Interviewer: The target is the SseB protein N-terminal domain-containing protein from Rosistilla.

Target sequence: MDDLSSESVNLQPWLLLSDAGPACWQMQDDRIALAMFTDQAKAQQYATNAQLQNSQCLQPSPIDLVRTMAMCVEGAIEVAVLDPDQNSARRVFDLPVILKKVRDDLRAGKPLTW

Starting minibinder: MSKEERELLEFIERLLKYIEENGRNKSKYGYEFELENGEIIKGKPVLLSKEEFEERKSKYEPGFDKEAYEKFMKKLFKKLKKQNS

Folding the sequences together gives this model.
Amino acid sequence: MDDLSSESVNLQPWLLLSDAGPACWQMQDDRIALAMFTDQAKAQQYATNAQLQNSQCLQPSPIDLVRTMAMCVEGAIEVAVLDPDQNSARRVFDLPVILKKVRDDLRAGKPLTW
Amino acid sequence: MSKEERELLEFIERLLKYIEENGRNKSKYGYEFELENGEIIKGKPVLLSKEEFEERKSKYEPGFDKEAYEKFMKKLFKKLKKQNS
């Protein structure tokens, strides 16, 4: 699922969730990003490699994913990374921009898709 | 629009208004952050402690609703049980 398009492609990323919240990724400039994964195996490997033993994989619904993103932005986590590993990531999402699209889609009665 | 979608829209609108008023929405990635080729972003895994996560949320917007956050996290864990198979 390496779709680069902003069109209505049904990307349903996985999260790693602990009692403190979703797993994150610290960028080199110290910004914190929400960690997302294209499949459960990548999320599990990340949890193992990063020793996040109390985390569990969750594939949220589109509404739950957006709410998670909004709560992250509320906490100054304004970036998400897709399929990060121990020291790099290639796919980065700007969460406020996603939220603007979601706002527009909800106002238009459109389904929440990626 | 469902009640859940309406509540989400209201939350997003309040949050985006706050971001615009406080000038914190300028990211060099824009919506094109989904591009795969050419850029490698350096970083490392972290798991914020509950205290660190709550501290960040309280600084970002006055009146951070901790009860709403905790209620939503419980909802996510409930859904996790349904998907854990």
């Amino acid at each position: 699922m390496d779709d680069l398009s902003s069109e209505s492609v049904n990307l349903q990323p996985w999260l790693l969730l602990s009692d403190a919240g979703p797993a994150c990724w610290q960028m080199q400039d110290d910004r914190i990003a929400l960690a997302m994964f294209t499949d459960q195996a990548k999320a599990q490997q990340y949890a193992t490699n990063a020793q996040l033993q109390n985390s569990q994989c969750l594939q949220p619904s589109p509404i739950d994913l957006v709410r998670t993103m909004a709560m992250c932005v509320e906490g100054a986590i304004e970036v998400a990374v897709l399929d990060p590993d121990q020291n790099s990531a290639r796919r980065v999402f700007d969460l406020p921009v996603i939220l603007k699209k979601v706002r527009d889609d909800l106002r238009a009665g459109k389904p929440l898709t990626w | 629009m469902s009640k859940e979608e309406r509540e989400l829209l209201e939350f997003i609108e309040r949050l985006l208004k706050y971001i615009e008023e406080n000038g914190r929405n300028k990211s060099k990635y824009g919506y094109e952050f989904e591009l795969e080729n050419g850029e490698i972003i350096k970083g490392k895994p972290v798991l914020l402690s509950k205290e660190e996560f709550e501290e960040r949320k309280s600084k970002y917007e006055p009146g951070f609703d901790k009860e709403a956050y905790e209620k939503f996290m419980k909802k996510l864990f409930k859904k996790l049980k349904k998907q854990n198979s």

Designer: All structures and binding effects here are computed predictions, not measurements.

Interviewer: Are the binder substitutions M1Q, E5R and G43S expected to increase affinity?

Designer: No, little change is expected, so the start remains the working design. Binder S43 trades glycine's backbone hydrogen bond with target N87 for one to Q28, while binder K42 loses its own bond to Q28. Binder R5 leaves target I63 and reaches K110, and binder Q1 makes no lasting contact. The exchanges may cancel.

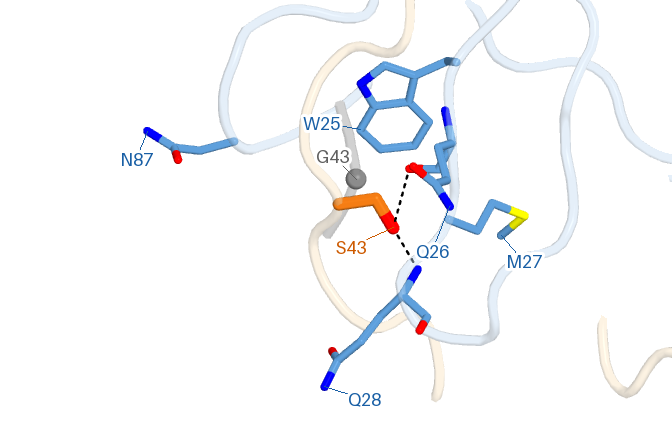
G43S near target W25, Q28 and N87, with the old side chain gray, the new orange and target residues blue. Here and below, any dashes link polar atoms that lie close in one sampled model; some don't hold up in repeat predictions, and the text doesn't count them.

Interviewer: Is predicted binding lower or higher after V46I and K57L?

Designer: Much higher, and this becomes the working design. On the binder's strand, the larger I46 keeps the backbone bond to target C24 and also reaches I32. In the second helix, L57 rests against target E74, giving up lysine's salt bridge there and its hydrogen bond to M71. Added nonpolar contact may help, but neither substitution is isolated.

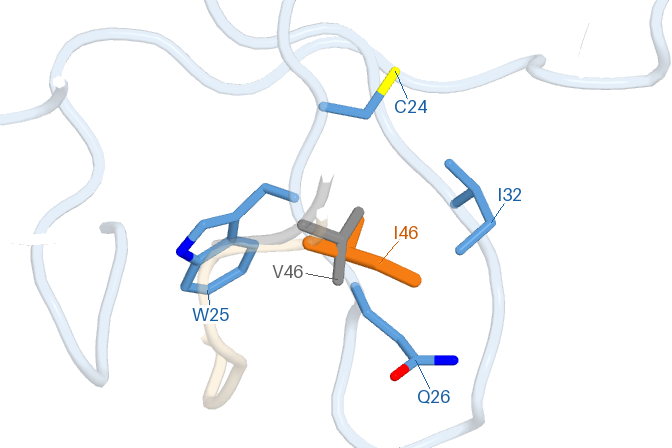
V46I beside target C24, W25, Q26 and I32.

Interviewer: Do F72M and F77I strengthen binding?

Designer: No, predicted binding gets weaker. In the binder's third helix, F72 spans target D64, R67, T68 and M71, whereas methionine keeps only M71. Binder I77 shifts from target D19 toward L17. Losing the broad ring at 72 is a plausible cost.

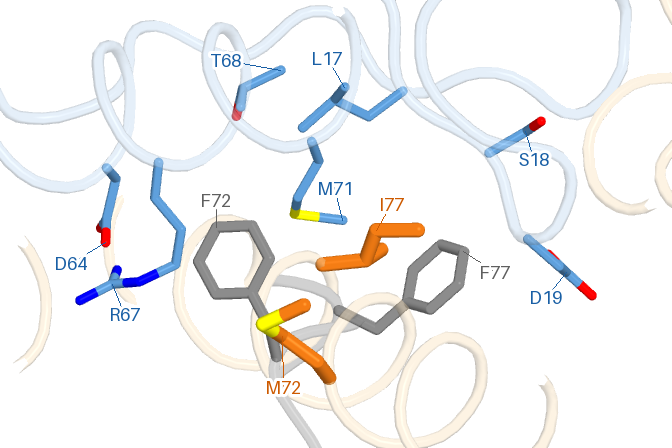
F72M and F77I with target L17, D19, R67 and M71.

Interviewer: Do S27R, Y31I and Q83H give better affinity than the working design has?

Designer: No, poorer predicted affinity. Near the binder's end, Q83 hydrogen-bonds to the backbone of target C57 and Q59 and lies against L58; histidine loses all of this. That may outweigh the new salt bridge from binder R27 to target D94. Neither residue at loop position 31 holds a stable contact.

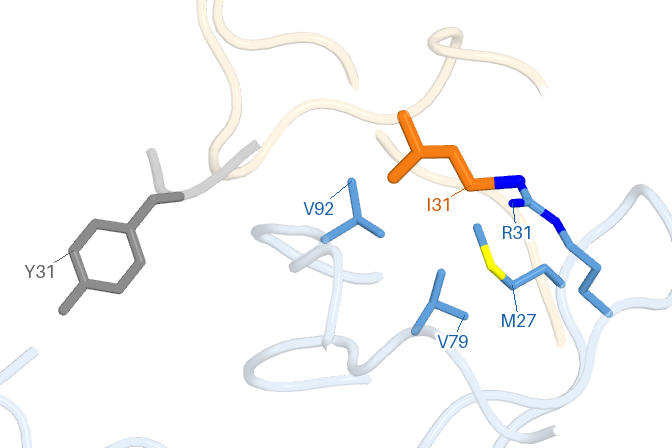
Y31I near target M27, R31, V79 and V92, with the old binder overlaid on the new pose.

Interviewer: Is the candidate with F72G and F77W affinity-enhancing, affinity-reducing or neutral?

Designer: Affinity-reducing, by prediction. Glycine removes the ring at binder position 72, leaving a glancing contact with target M71. Binder W77 finds target L17, Q56 and L58, apparently without making up the loss.

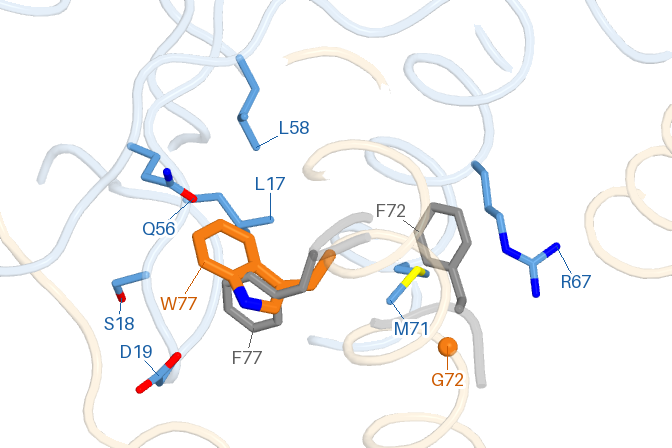
F72G and F77W with target L17, Q56, L58 and M71.

Interviewer: Are F11L, Y31E and I46V expected to increase affinity?

Designer: No, essentially no change is expected, so I46 stays. In the binder's first helix, L11 only grazes target A70 and E74, and binder E31 just brushes target V97. Binder V46 loses the backbone bond to target C24 but reaches I32 here, so that contact does not require isoleucine.

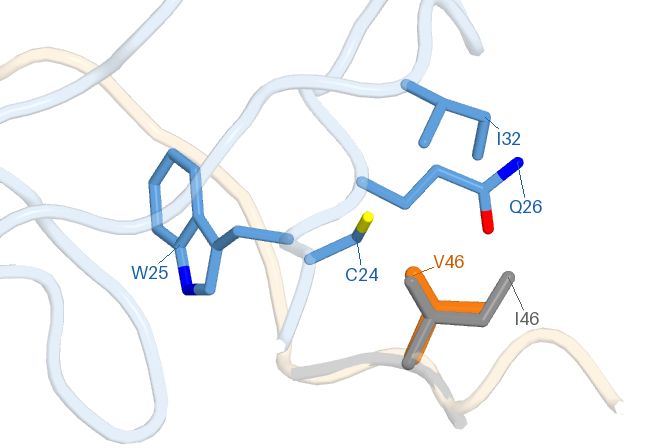
I46V beside target C24, W25, Q26 and I32.

Interviewer: Is binding lower or higher after F11L, R56G and Y60F?

Designer: Lower, in the prediction. Binder R56 lies against target G75 and hydrogen-bonds to its backbone, an anchor glycine loses. Binder F60 still meets target E74, and binder L11 keeps target A70. Since F11L also appears in a neutral candidate, I suspect R56G most.

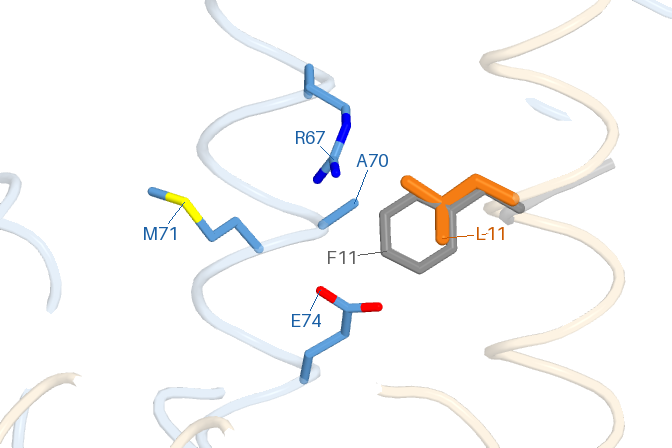
F11L near target R67, A70, M71 and E74.

Interviewer: Do E13H, L35E and I46E strengthen binding?

Designer: No, modelled binding stays about the same. Binder H13 replaces a salt bridge to target R107 with a hydrogen bond, and binder E35 lets go of target R90 and V92. Binder E46 retains the backbone bond to target C24 and contact with W25, Q26 and I32, suggesting this strand position can accommodate a charge.

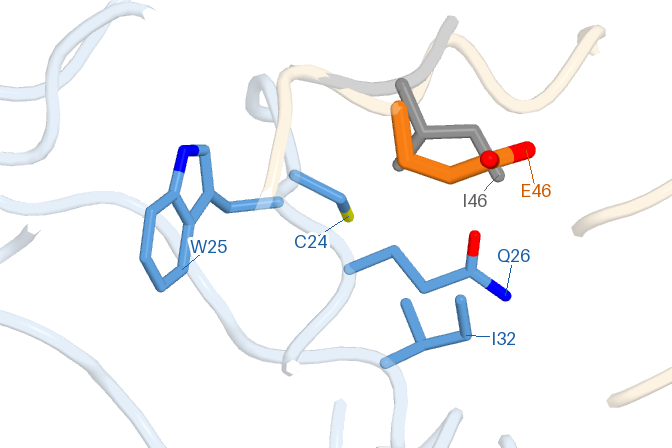
I46E beside target C24, W25, Q26 and I32.

Interviewer: Do E20M, S27A and L76N give better affinity than the working design has?

Designer: No, poorer computed affinity. Binder L76 sits against target L17, L58 and D64, which polar asparagine hardly reaches, and binder K79 loses its salt bridge to D64. The target's leucines probably prefer a nonpolar partner. Binder M20 and A27 make little or no contact.

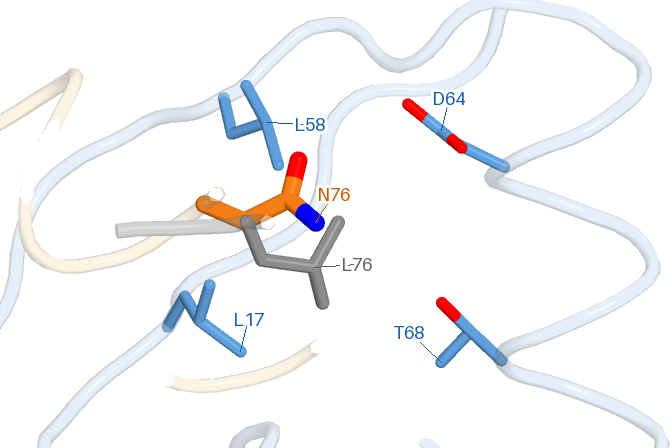
L76N near target L17, L58 and D64.

Interviewer: How would you classify the candidate with Y31R and E32V?

Designer: Neutral for predicted affinity. In the binder's loop, R31 gains contact with target V97, while position 32 stays unengaged. Binder L35 loses target V92, as it does in several weaker candidates, so that loss alone probably does not explain them.

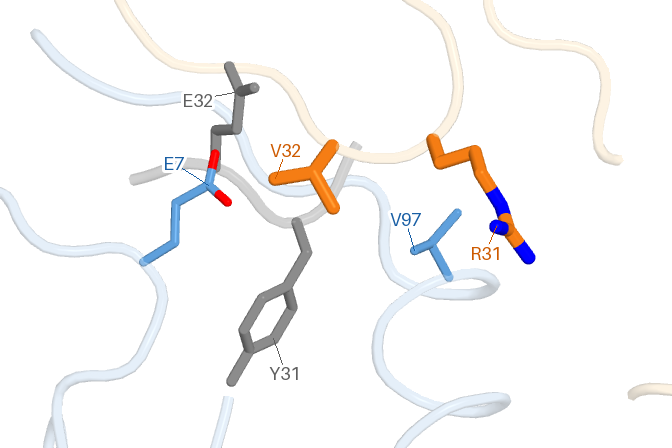
Y31R and E32V with target E7 and V97, the old binder overlaid on the new pose.

Interviewer: Are I40P, L57K and F77N expected to increase affinity?

Designer: No, a decrease is expected. Binder P40 loosens from target S88, and binder N77 loses target S18 and D19. The restored binder K57 only skims target E74, without recovering its salt bridge. Any of these could contribute.

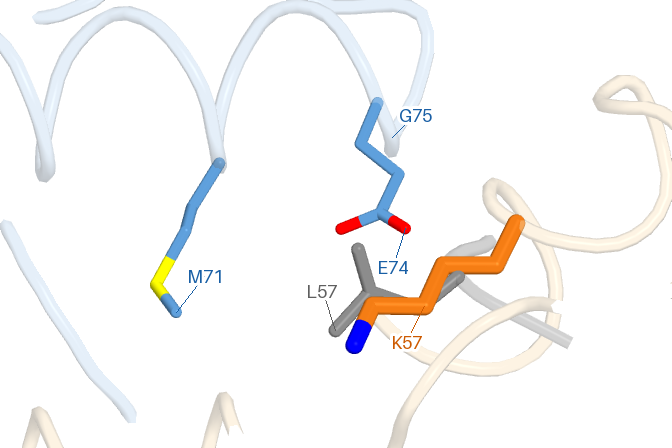
L57K near target M71, E74 and G75.

Interviewer: Is binding lower or higher after Y31F, F53W and L57M?

Designer: Predicted binding is higher, and all three enter the working design. In the binder's second helix, W53 keeps target M71 and I77 and extends to A20, G21, P22, C24 and C72. Binder F31, lacking tyrosine's hydroxyl, settles against target I98, K101 and W114, while binder M57 stays on target E74. Better burial of either ring could explain the gain.

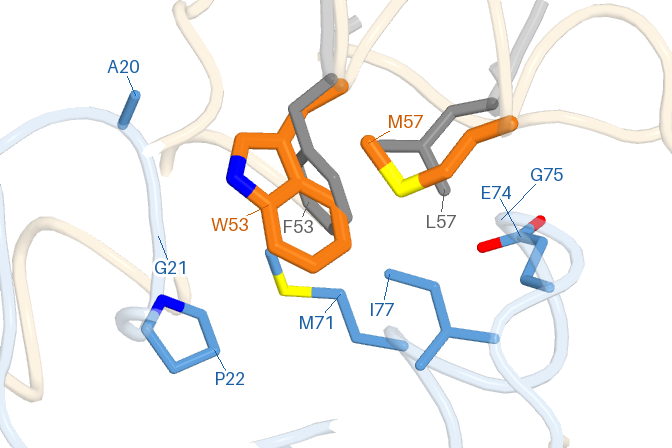
F53W and L57M with target A20, P22, M71, E74 and I77.

Interviewer: Do F11V and R56K strengthen binding?

Designer: No, predicted binding stays about the same, and neither is kept. Binder V11 scarcely reaches target R67, A70 and E74, again suggesting that ring is dispensable. Binder K56 loses the hydrogen bond to target G75 but still leans on it, so a long side chain may matter more than the bond.

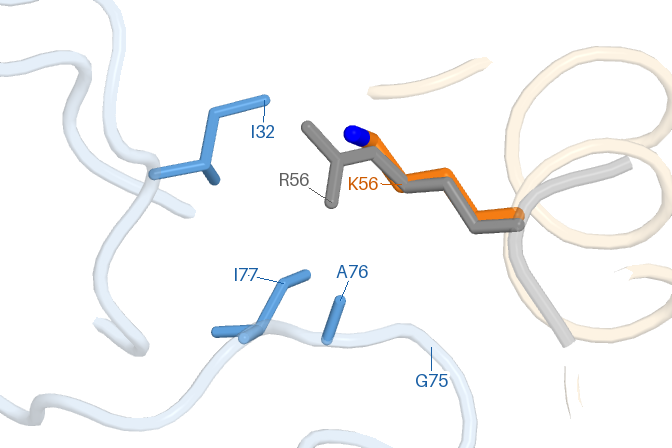
R56K near target G75, A76 and I77.

Interviewer: Do F31H and W53L give better affinity than the working design has?

Designer: No, far poorer predicted affinity. Binder L53 retains only faint contact with target A20 and I77, and binder H31 withdraws from target I98, K101 and W114. Leucine seems too small and histidine perhaps too polar, though their effects cannot be separated.

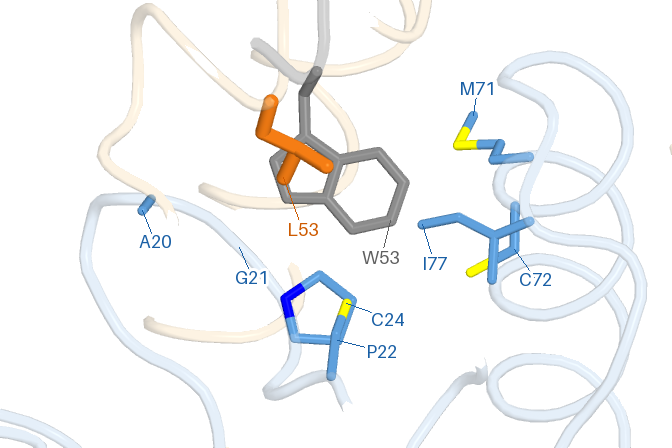
W53L among target A20, P22, C24, M71 and I77.

Interviewer: How would you classify the candidate with F72N and L80K?

Designer: Strongly affinity-reducing, by prediction. Binder N72 meets target R67 and M71 but loses D64 and T68. Binder K80 keeps target L58 but loses L17 and Q56. Making this face of the third helix polar probably sacrifices hydrophobic burial.

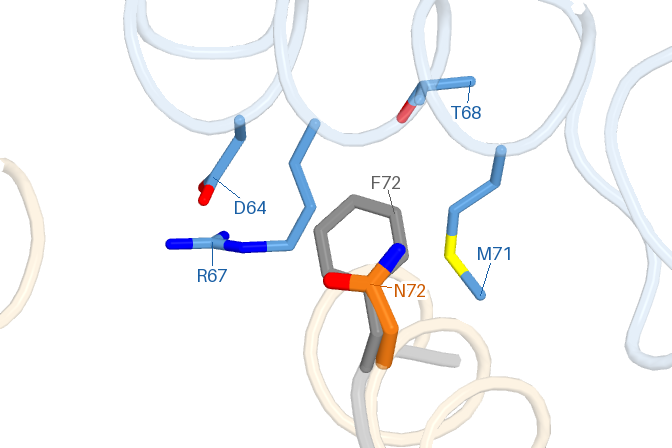
F72N near target D64, R67, T68 and M71.

Interviewer: Are I46P and Y69R expected to increase affinity?

Designer: No, a decrease is expected. Proline has no backbone amide hydrogen, and binder P46 loses the bond to target C24 along with contact to Q26. In the third helix, R69 exchanges a hydrogen bond to target A20 for a salt bridge with E74. Disrupted strand pairing is a likely contributor.

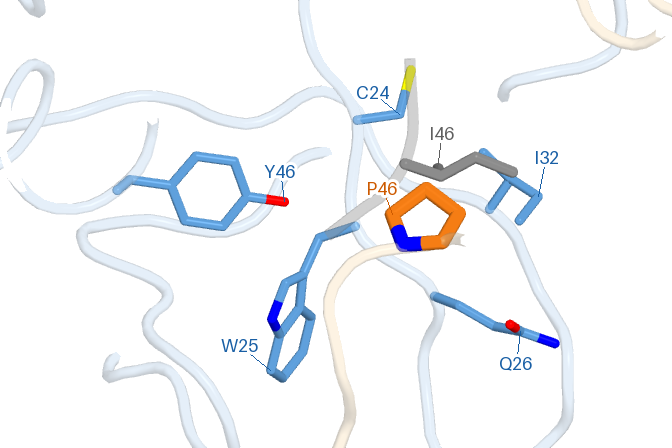
I46P beside target C24, W25 and Q26.

Interviewer: Is binding lower or higher after L47Q, E61N and F77Q?

Designer: Higher, as modelled, and this becomes the working design. Just past the binder's strand, Q47 leaves target S18 and A23 for L52, hydrogen-bonding to S55 and the backbone of Q53. Binder N61 sheds a negative charge and bonds to target E74, while binder Q77 bonds to the backbone of target S18. These amides seem to suit their polar partners, though the credit belongs to the set.

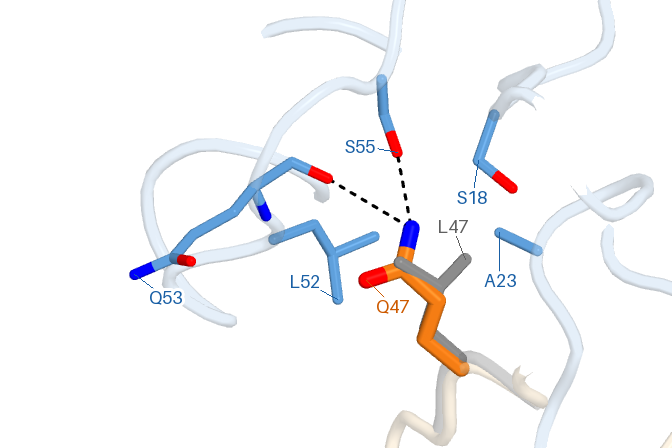
L47Q with target S18, A23, L52, Q53 and S55.

Interviewer: Which design is best overall?

Designer: This last one, predicted to bind far better than the start, with a confidently modelled interface. It carries Y31F, V46I, L47Q, F53W, K57M, E61N and F77Q.

Final sequence: MSKEERELLEFIERLLKYIEENGRNKSKYGFEFELENGEIIKGKPIQLSKEEWEERMSKYNPGFDKEAYEKFMKKLQKKLKKQNS

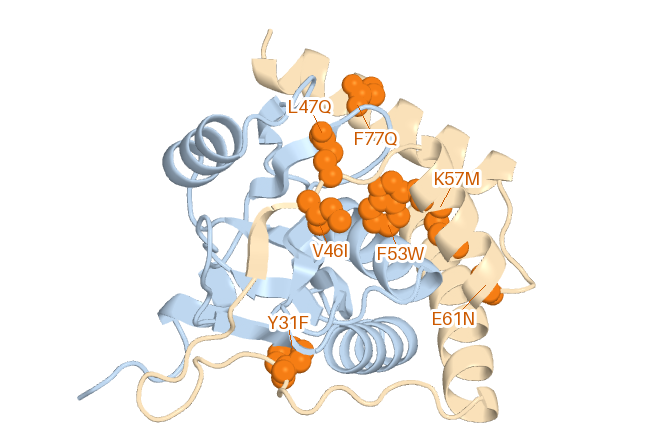
The final complex, with the target pale blue, the binder pale orange and side chains that differ from the start as orange spheres.

Interviewer: What does this target want from a binder?

Designer: The predictions favor large nonpolar anchors, though grouped substitutions make each assignment an inference. These are tryptophan at binder 53 between target P22, M71 and I77, phenylalanine at binder 31 near target I98, phenylalanine at binder 72 across target D64, R67 and T68, and leucines at binder 76 and 80 around target L17. The first helix adds L8, L9, I12, L15 and L16 against the target's helices, though no candidate varies them.

They also favor a binder strand paired with target C24 and Q26, where position 46 accepts isoleucine, valine or glutamate. Elsewhere on the binder, they prefer leucine or methionine at 57, arginine or lysine at 56, and hydrogen-bonding amides at 47, 61, 77 and 83. Position 11 appears tolerant of smaller side chains.

The binder changes to avoid, on these predictions, are proline at 46, glycine at 56, smaller residues at 53 or 72, and polar ones at 76 or 80.